Designing a nanobody against a bacterial arylamine N-acetyltransferase

The target is an arylamine N-acetyltransferase from a Flavobacteriales bacterium, or possibly one domain of it. The site is built mostly from strands and loops, with a few helical residues, and mixes aromatic and charged side chains.

Target sequence: MDIRHYLERIGSRGTDQPDLEGLVRLHRSHLMAVPFENLHIRARIPIELDVERLFDKVVRQRRGGFCYELNGLFAELLEHLGYRLARVQGQVYEQRRQRYGPPFDHMALLVDVGEERYLVDVGFGDLFMSPLPLRVDEPLDDGGRTFRIIHDGSGQLVLKRSNGRSDVPVYRFSTDDHPFADFAPMCRHHQTSPHSHFTQRTVVSMALPDGRVTLTQRRTIITRNGSREERSHDETGFREALWAHFGMTVPEAFH

Starting nanobody: QVQLVESGGGLVQAGGSLRLSCAASGFDIGFNRVWWYRQAPGKEREWVAAIDSGGYGTWYADSVKGRFTISRDNAKNTVYLQMNSLKPEDTAVYYCNVEVFRGSILEANYWGQGTQVTVSA

Here is the predicted structure of the unmutated complex.
Amino acid sequence: MDIRHYLERIGSRGTDQPDLEGLVRLHRSHLMAVPFENLHIRARIPIELDVERLFDKVVRQRRGGFCYELNGLFAELLEHLGYRLARVQGQVYEQRRQRYGPPFDHMALLVDVGEERYLVDVGFGDLFMSPLPLRVDEPLDDGGRTFRIIHDGSGQLVLKRSNGRSDVPVYRFSTDDHPFADFAPMCRHHQTSPHSHFTQRTVVSMALPDGRVTLTQRRTIITRNGSREERSHDETGFREALWAHFGMTVPEAFH
Amino acid sequence: QVQLVESGGGLVQAGGSLRLSCAASGFDIGFNRVWWYRQAPGKEREWVAAIDSGGYGTWYADSVKGRFTISRDNAKNTVYLQMNSLKPEDTAVYYCNVEVFRGSILEANYWGQGTQVTVSA
Repeated sequence: MDIRHYLERIGSRGTDQPDLEGLVRLHRSHLMAVPFENLHIRARIPIELDVERLFDKVVRQRRGGFCYELNGLFAELLEHLGYRLARVQGQVYEQRRQRYGPPFDHMALLVDVGEERYLVDVGFGDLFMSPLPLRVDEPLDDGGRTFRIIHDGSGQLVLKRSNGRSDVPVYRFSTDDHPFADFAPMCRHHQTSPHSHFTQRTVVSMALPDGRVTLTQRRTIITRNGSREERSHDETGFREALWAHFGMTVPEAFH
Repeated sequence: QVQLVESGGGLVQAGGSLRLSCAASGFDIGFNRVWWYRQAPGKEREWVAAIDSGGYGTWYADSVKGRFTISRDNAKNTVYLQMNSLKPEDTAVYYCNVEVFRGSILEANYWGQGTQVTVSA
């Protein structure tokens, strides 16, 4: 894997040592450069969890992806830079159904720095911008958002968001390391099942230094410094917004 | 079961005020983006105001900026739209909408039944 090209893709310098400053910078840079997107799923183009294919898509073709693609590829970058990590499975909390999804519903990373472990996630979409220290029952601030990691009584951990009065689950996860290939069955499920959100809806979303840009099939939503702009569009407008905000064109089968 | 219930609509003279409420059940509204839309007879539904999850981020359409204020009370699981200096052109059915996200992907999209606001000259 061409590390220099990857670093250029995310607009970040490398790190001489696998330290926390480098991890924080790489995590934030990745989120601000590589969009969360499901265009291949919507176009019915298969996604395979092959590092060389993911590198070609995300780095050479300047696309994004969803959790398996983004965290899978980011894990490879971090390992080449000398970080030790585990690929952990997560079960995403579905607010509508008030339940967790199946095992391997999500992929995240636990990265070792010194005597501490950090939850790393560049593949969930709109979540935390900086790695979260794995400190159970402590408030974890991230740019004005508050998170918390708790035990769920079964030996798993739960990532929660806080609104100051209550917490809501985001996903639960275990600390067990899994080979990347273990995520392939659920990755295939999310590409094909009519019950998966990823087959039903189009999204392209990326953090900005001062906000976020999100593109759906019918709308572009931009937040900056507390301001919010929304524009409705048809199919032509979608393609224009995709290029203007992400530098991307639709896959040919997307029609 | 998820529900959104709007209330507080009614008939008011131009220059008057109304406060609309959107009460949620079956999920925590404080972790979700909430929108107010309105639809006048014979017109398309249009966005009016929005409030972001957990923060102070609020947004307004140009036609209501300075007159309308959106707010939330997470303890009551409710979002409010304070409408001041009402004009006859504000006459519409007002709807609240909640978009529930799984990260950046839309998981669900809920609408209330609406509440009528009528502003007489």

Residues are numbered sequentially along each chain, not by an antibody scheme, and the binder's three variable loops are called CDR1, CDR2 and CDR3. Every structure and verdict here comes from computed predictions of the interface, not from binding measurements.

1. What does G103R do in CDR3? It underperforms the starting design in silico. The binder's Gly103 only grazes the target's Phe124 and Asp126, and with arginine there the nanobody cannot be placed reliably, so no new contacts are available to explain the loss.

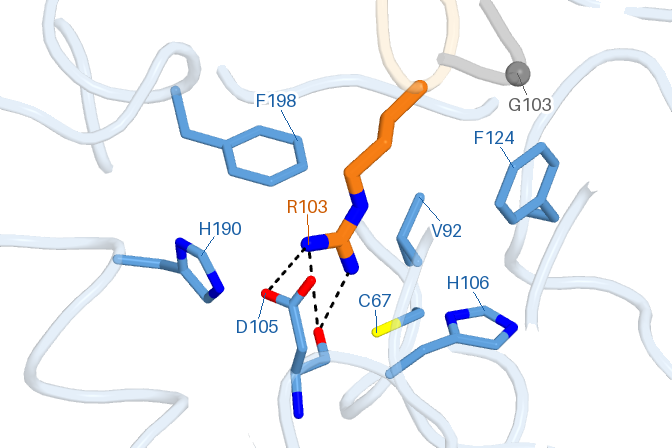
G103R near the target's Val92, Asp105 and Phe124, with the old side chain in gray, the new one in orange and target residues in blue. Here and below, any dashes link polar atoms that lie close in one sampled model; some don't hold up in repeat predictions, and the text doesn't count them.

2. How does R102Y/S104G, also in CDR3, fare? It comes out behind in the prediction. The binder's Arg102 forms salt bridges with the target's Glu94 and Asp105, while its Ser104 hydrogen-bonds to the target's Ser205 and Asp126 backbone. The variant has no dependable pose, and either substitution could be responsible.

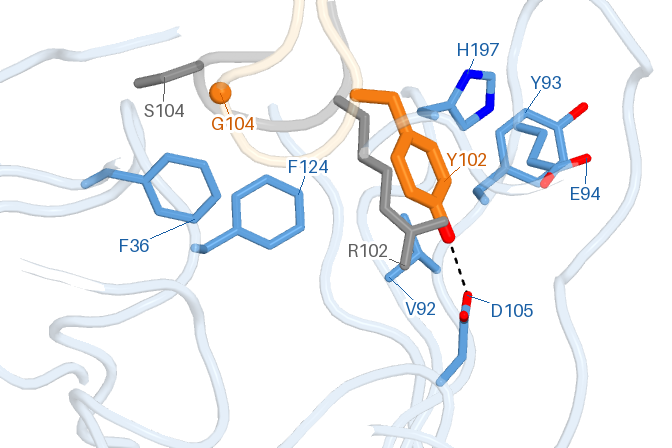
R102Y/S104G with the target's Phe36, Val92, Glu94 and Asp105.

3. What happens with F31P in CDR1? The result is a predicted loss. The binder's Phe31 lies against the target's Asn163 and Ser166 through Val168, and its backbone hydrogen-bonds to Arg161. Proline lacks both the aromatic ring and a backbone NH, which may matter, though its placement is too uncertain to tell.

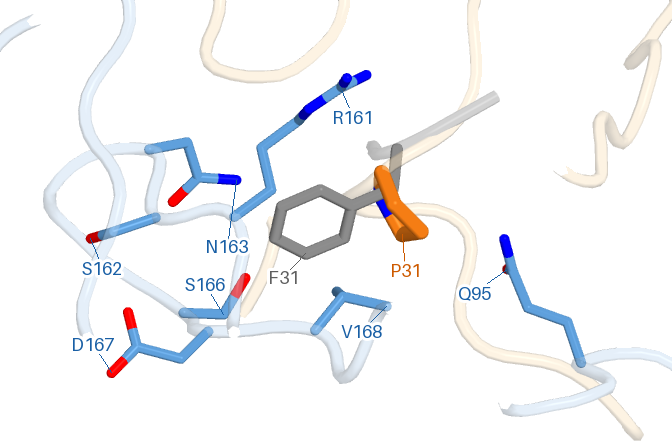
F31P beside the target's Arg161, Asn163 and Val168.

4. What is the effect of D28E/S104G? The pair is predicted to destabilize the complex. Asp28 in CDR1 has no consistent partner, while glycine again removes the hydrogen-bonding hydroxyl of the binder's Ser104. That makes S104G a plausible cause, but it is not isolated and the pose is unresolved.

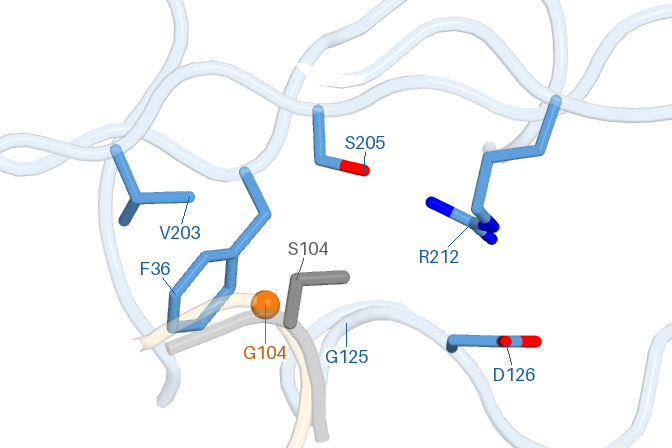
S104G among the target's Phe36, Asp126 and Ser205.

5. Where does R33K/R102Y stand? It comes out about level in the prediction, so the starting design remains the current lead. In CDR1, Arg33 sits near the target's like-charged Arg228, whereas Lys33 makes no lasting contact. The binder's Tyr102 gives up arginine's salt bridges but hydrogen-bonds to the target's Asp105 and rests against Val92, Glu94, His197 and Phe198. Hydrogen bonds from the binder's Trp59 and Glu107 to the target backbone are lost, so gains and losses may cancel.

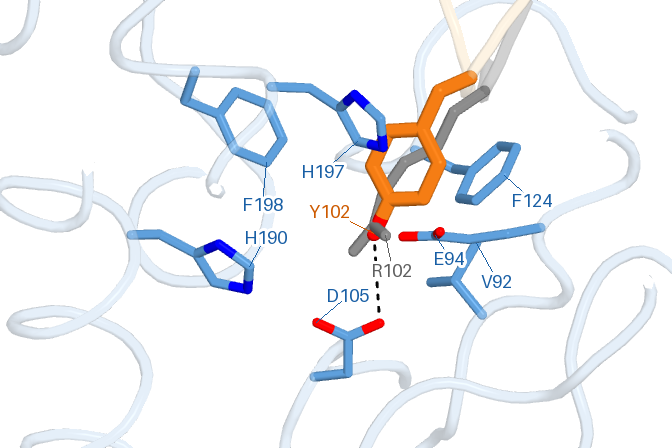
R102Y with the target's Val92, Glu94, Asp105, His197 and Phe198.

6. How does W59Q/G103L compare? It underperforms in silico. Trp59 in CDR2 covers the target's Gly226 and Ser227 and hydrogen-bonds to the Gly226 backbone. Glutamine offers less flat surface, and leucine adds bulk to CDR3, but no trustworthy pose emerges and their effects cannot be separated.

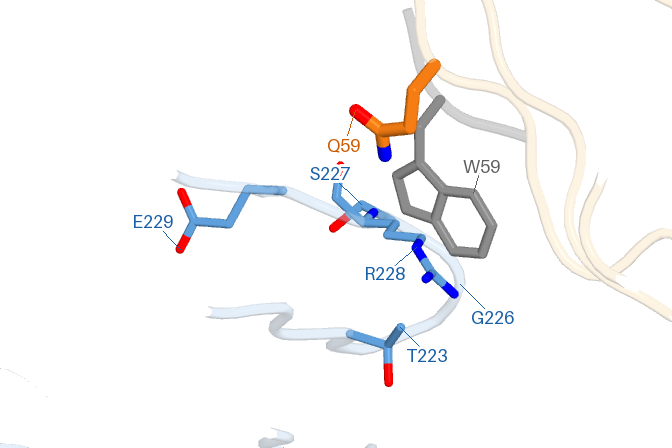
W59Q beside the target's Gly226, Ser227 and Arg228.

7. What comes of G26L/I105Q? The prediction puts it behind the current lead. Gly26 in CDR1 merely brushes the target's Gln98, whereas Ile105 in CDR3 nestles against His197, Phe198 and Val203. Polar glutamine probably suits that largely hydrophobic target patch poorly, although the variant's position is uncertain and G26L may contribute.

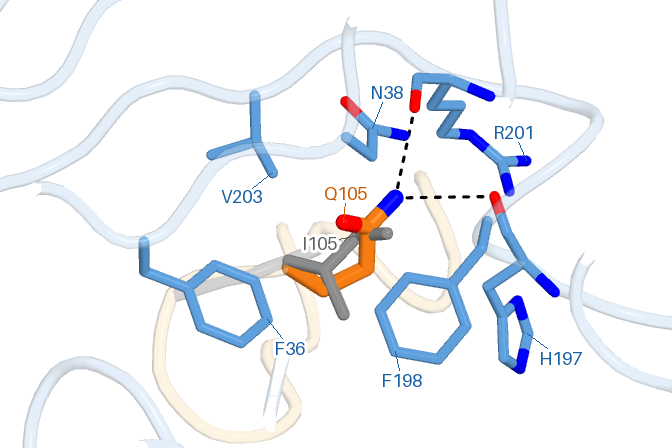
I105Q with the target's His197, Phe198 and Val203.

8. What does G55L do in CDR2? It brings a predicted gain and becomes the current lead. The binder's Gly55 has no stable contact, while Leu55 reaches the target's Gly144. A glycine leaves the target backbone exposed, and covering it with a nonpolar side chain is a likely source of the benefit.

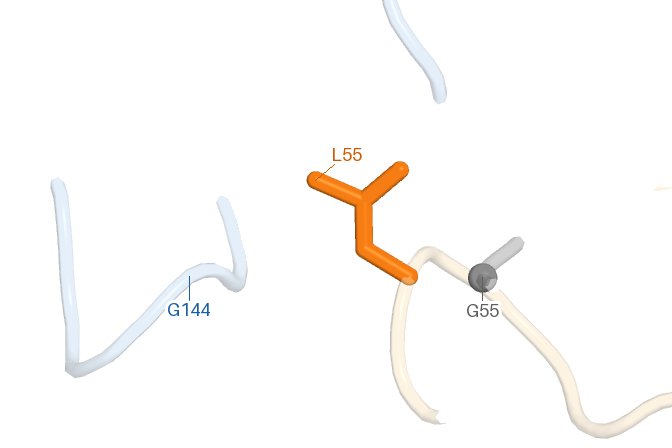
G55L next to the target's Gly144.

9. How does Y56G/E99L fare? It outperforms the current lead in silico, and both substitutions carry forward. In CDR2, Tyr56's hydrogen bond to the target's Arg145 gives way to a glancing contact between Gly56 and the target's Gly144. In CDR3, position 99 trades a salt bridge with the target's Arg219 for leucine packing against Ile221 and Arg228.

The nanobody also shifts. Its Trp35 and framework Tyr37 gain hydrogen bonds to the target's Gly226 backbone and Arg228 respectively, its Arg33 no longer lies close to Arg228, and its Asn32 loses a bond to Gln95. The new seating may explain the gain, but neither substitution can take sole credit.

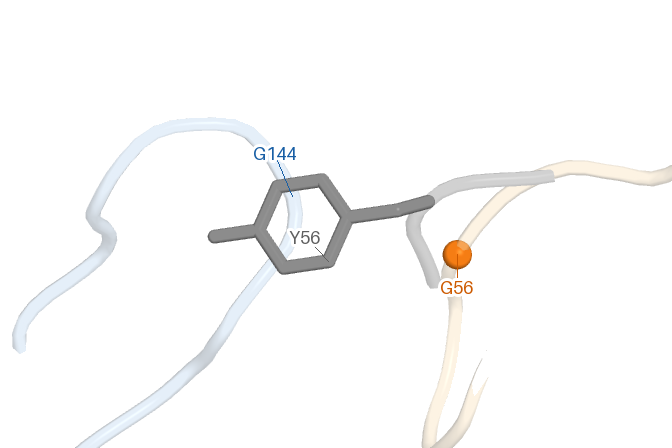
Y56G near the target's Gly144, with the old binder laid onto the new pose.

10. What follows from L99E/S104A? A large predicted loss. The binder's Glu99 regains the salt bridge to the target's Arg219, but leucine's packing against Ile221 and Arg228 goes and the pose moves again. The binder's Ala104 keeps serine's contact with Phe36 and adds Gly125. Together with round 9, this suggests that leucine suits position 99 better, though neither round changes it alone.

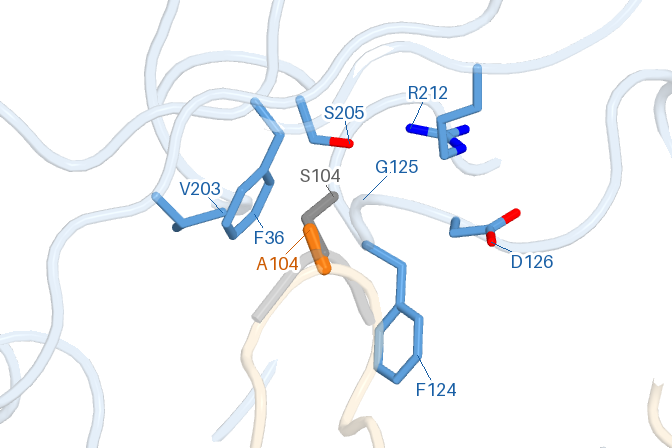
S104A with the target's Phe36, Gly125 and Asp126.

11. What is the effect of E107S in CDR3? It is predicted to destabilize the complex. The binder's Glu107 hydrogen-bonds through its backbone to the target's Arg201, which Ser107 hardly reaches. Serine has the same backbone groups, so the glutamate side chain may help indirectly by positioning the loop.

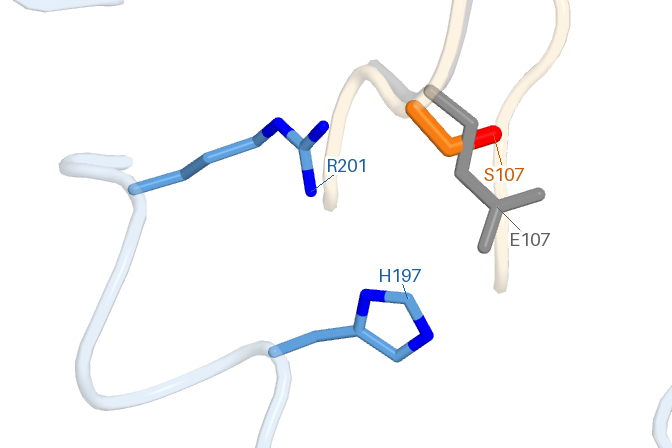
E107S beside the target's His197 and Arg201.

12. Where does W59H/L106Y land? It comes out far behind in the prediction. The binder's His59 keeps tryptophan's contacts with the target's Asn225 and Gly226. In CDR3, Tyr106 keeps leucine's contacts with the target's Arg201 and Thr216 and adds Arg219 and Ile221. The binder's Ser53 loses a hydrogen bond to Arg161, but the contacts do little to explain so large a drop.

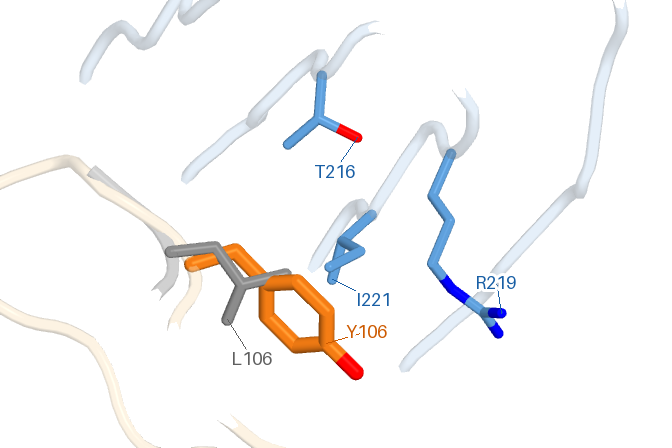
L106Y with the target's Thr216, Arg219 and Ile221.

13. How does D28N/S104G compare? It underperforms by a wide margin in silico. In the current lead, Asp28 hydrogen-bonds to the target's Ser166, a link Asn28 does not keep. The binder's position 104 swaps packing against the target's Phe36 for a backbone-to-backbone bond with Phe124. Either loss may outweigh the new contacts, which include a salt bridge from the binder's Glu107 to Arg96.

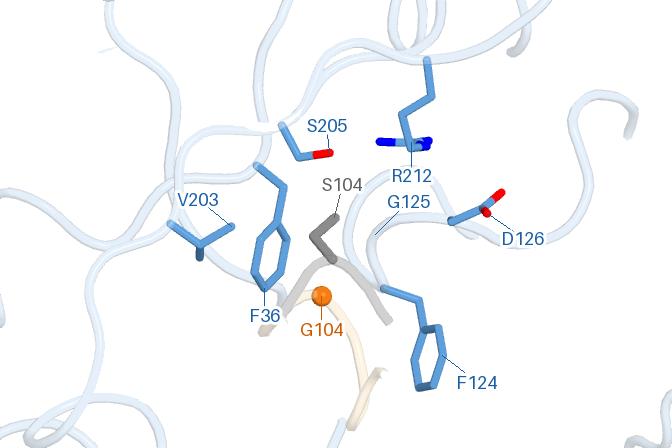
S104G near the target's Phe36, Phe124 and Asp126.

14. What happens with F31T/W35H in CDR1? The pair is predicted to destabilize the complex severely. The binder's Phe31 spreads over the target's Arg161 through Asn163, Asp167 and Val168, while its Trp35 bonds to the Gly226 backbone and leans on Arg228. Smaller, more polar residues plausibly weaken these footholds, though no reliable pose is available to confirm it.

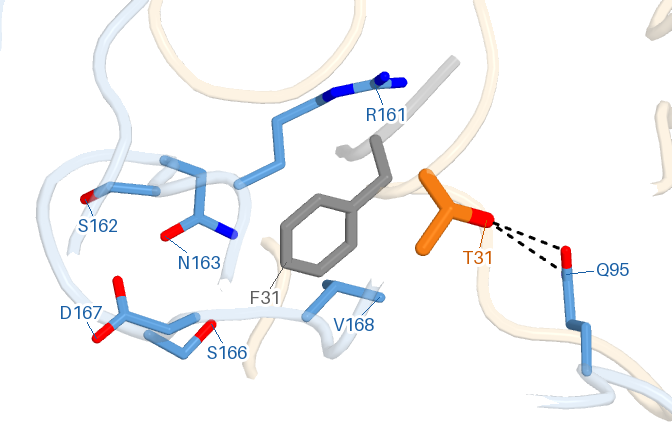
F31T beside the target's Arg161, Asn163, Asp167 and Val168.

15. What does R102Y/G103R do? It comes out ahead in the prediction and is kept. In the current lead, Arg102 only rests against the target's Val92, and Gly103 skims Phe124 through Asp126. The binder's Tyr102 adds contact with Glu94 and His197. Its Arg103 lies along the target's Val92, Phe124 and Phe198 and engages Asp105 through a salt bridge and a hydrogen bond to the backbone. The binder's Asn74 and Ser104 also gain bonds to the target backbone.

G103R alone is a loss in round 1, so its value appears to depend on context, whether the neighboring tyrosine, the substitutions adopted since, or both.

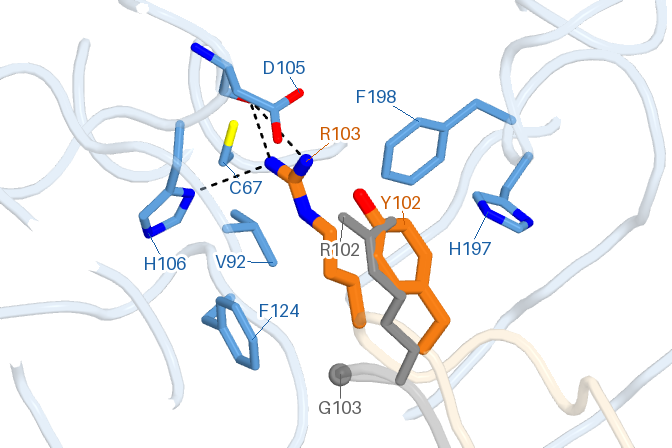
R102Y/G103R with the target's Val92, Asp105, Phe124, His197 and Phe198.

The best design overall is G55L/Y56G/E99L/R102Y/G103R. It far outperforms the start in silico, and its interface is predicted with confidence.

Final sequence: QVQLVESGGGLVQAGGSLRLSCAASGFDIGFNRVWWYRQAPGKEREWVAAIDSGLGGTWYADSVKGRFTISRDNAKNTVYLQMNSLKPEDTAVYYCNVLVFYRSILEANYWGQGTQVTVSA

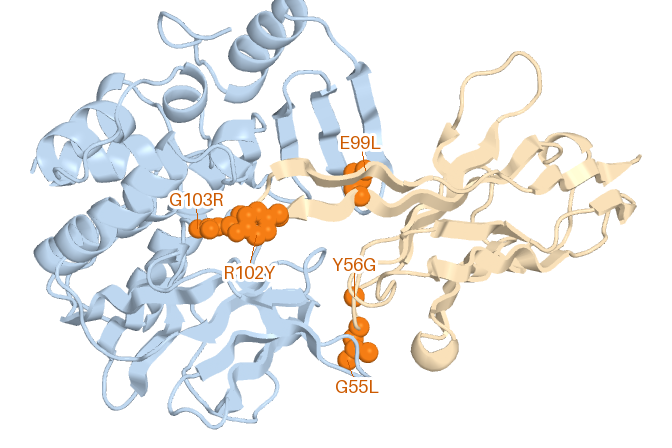
The final complex, with the target in pale blue, the binder in pale orange and side chains that differ from the start as orange spheres.

What does this target want from a binder? In CDR3, the predictions favor an aromatic residue at 102 paired with an arginine at 103 that reaches the target's Asp105. They also favor nonpolar side chains at 99, against the target's Ile221 and Arg228, and at 105, against His197, Phe198 and Val203. The binder's Ser104 meets the target's Phe36 and Asp126, while the backbones of its Leu106 and Glu107 hold Arg201. Outside CDR3, the favored binder has leucine at 55 and large aromatics: Phe31 on the target's stretch from Arg161 to Val168, and Trp35, Tyr37 and Trp59 along Asn225 to Arg228.

The predictions disfavor proline at binder position 31 and serine at 107. On the weaker evidence of paired substitutions, they also disfavor replacing Ser104, making position 105 polar, restoring glutamate at 99, or shrinking Trp35 or Trp59.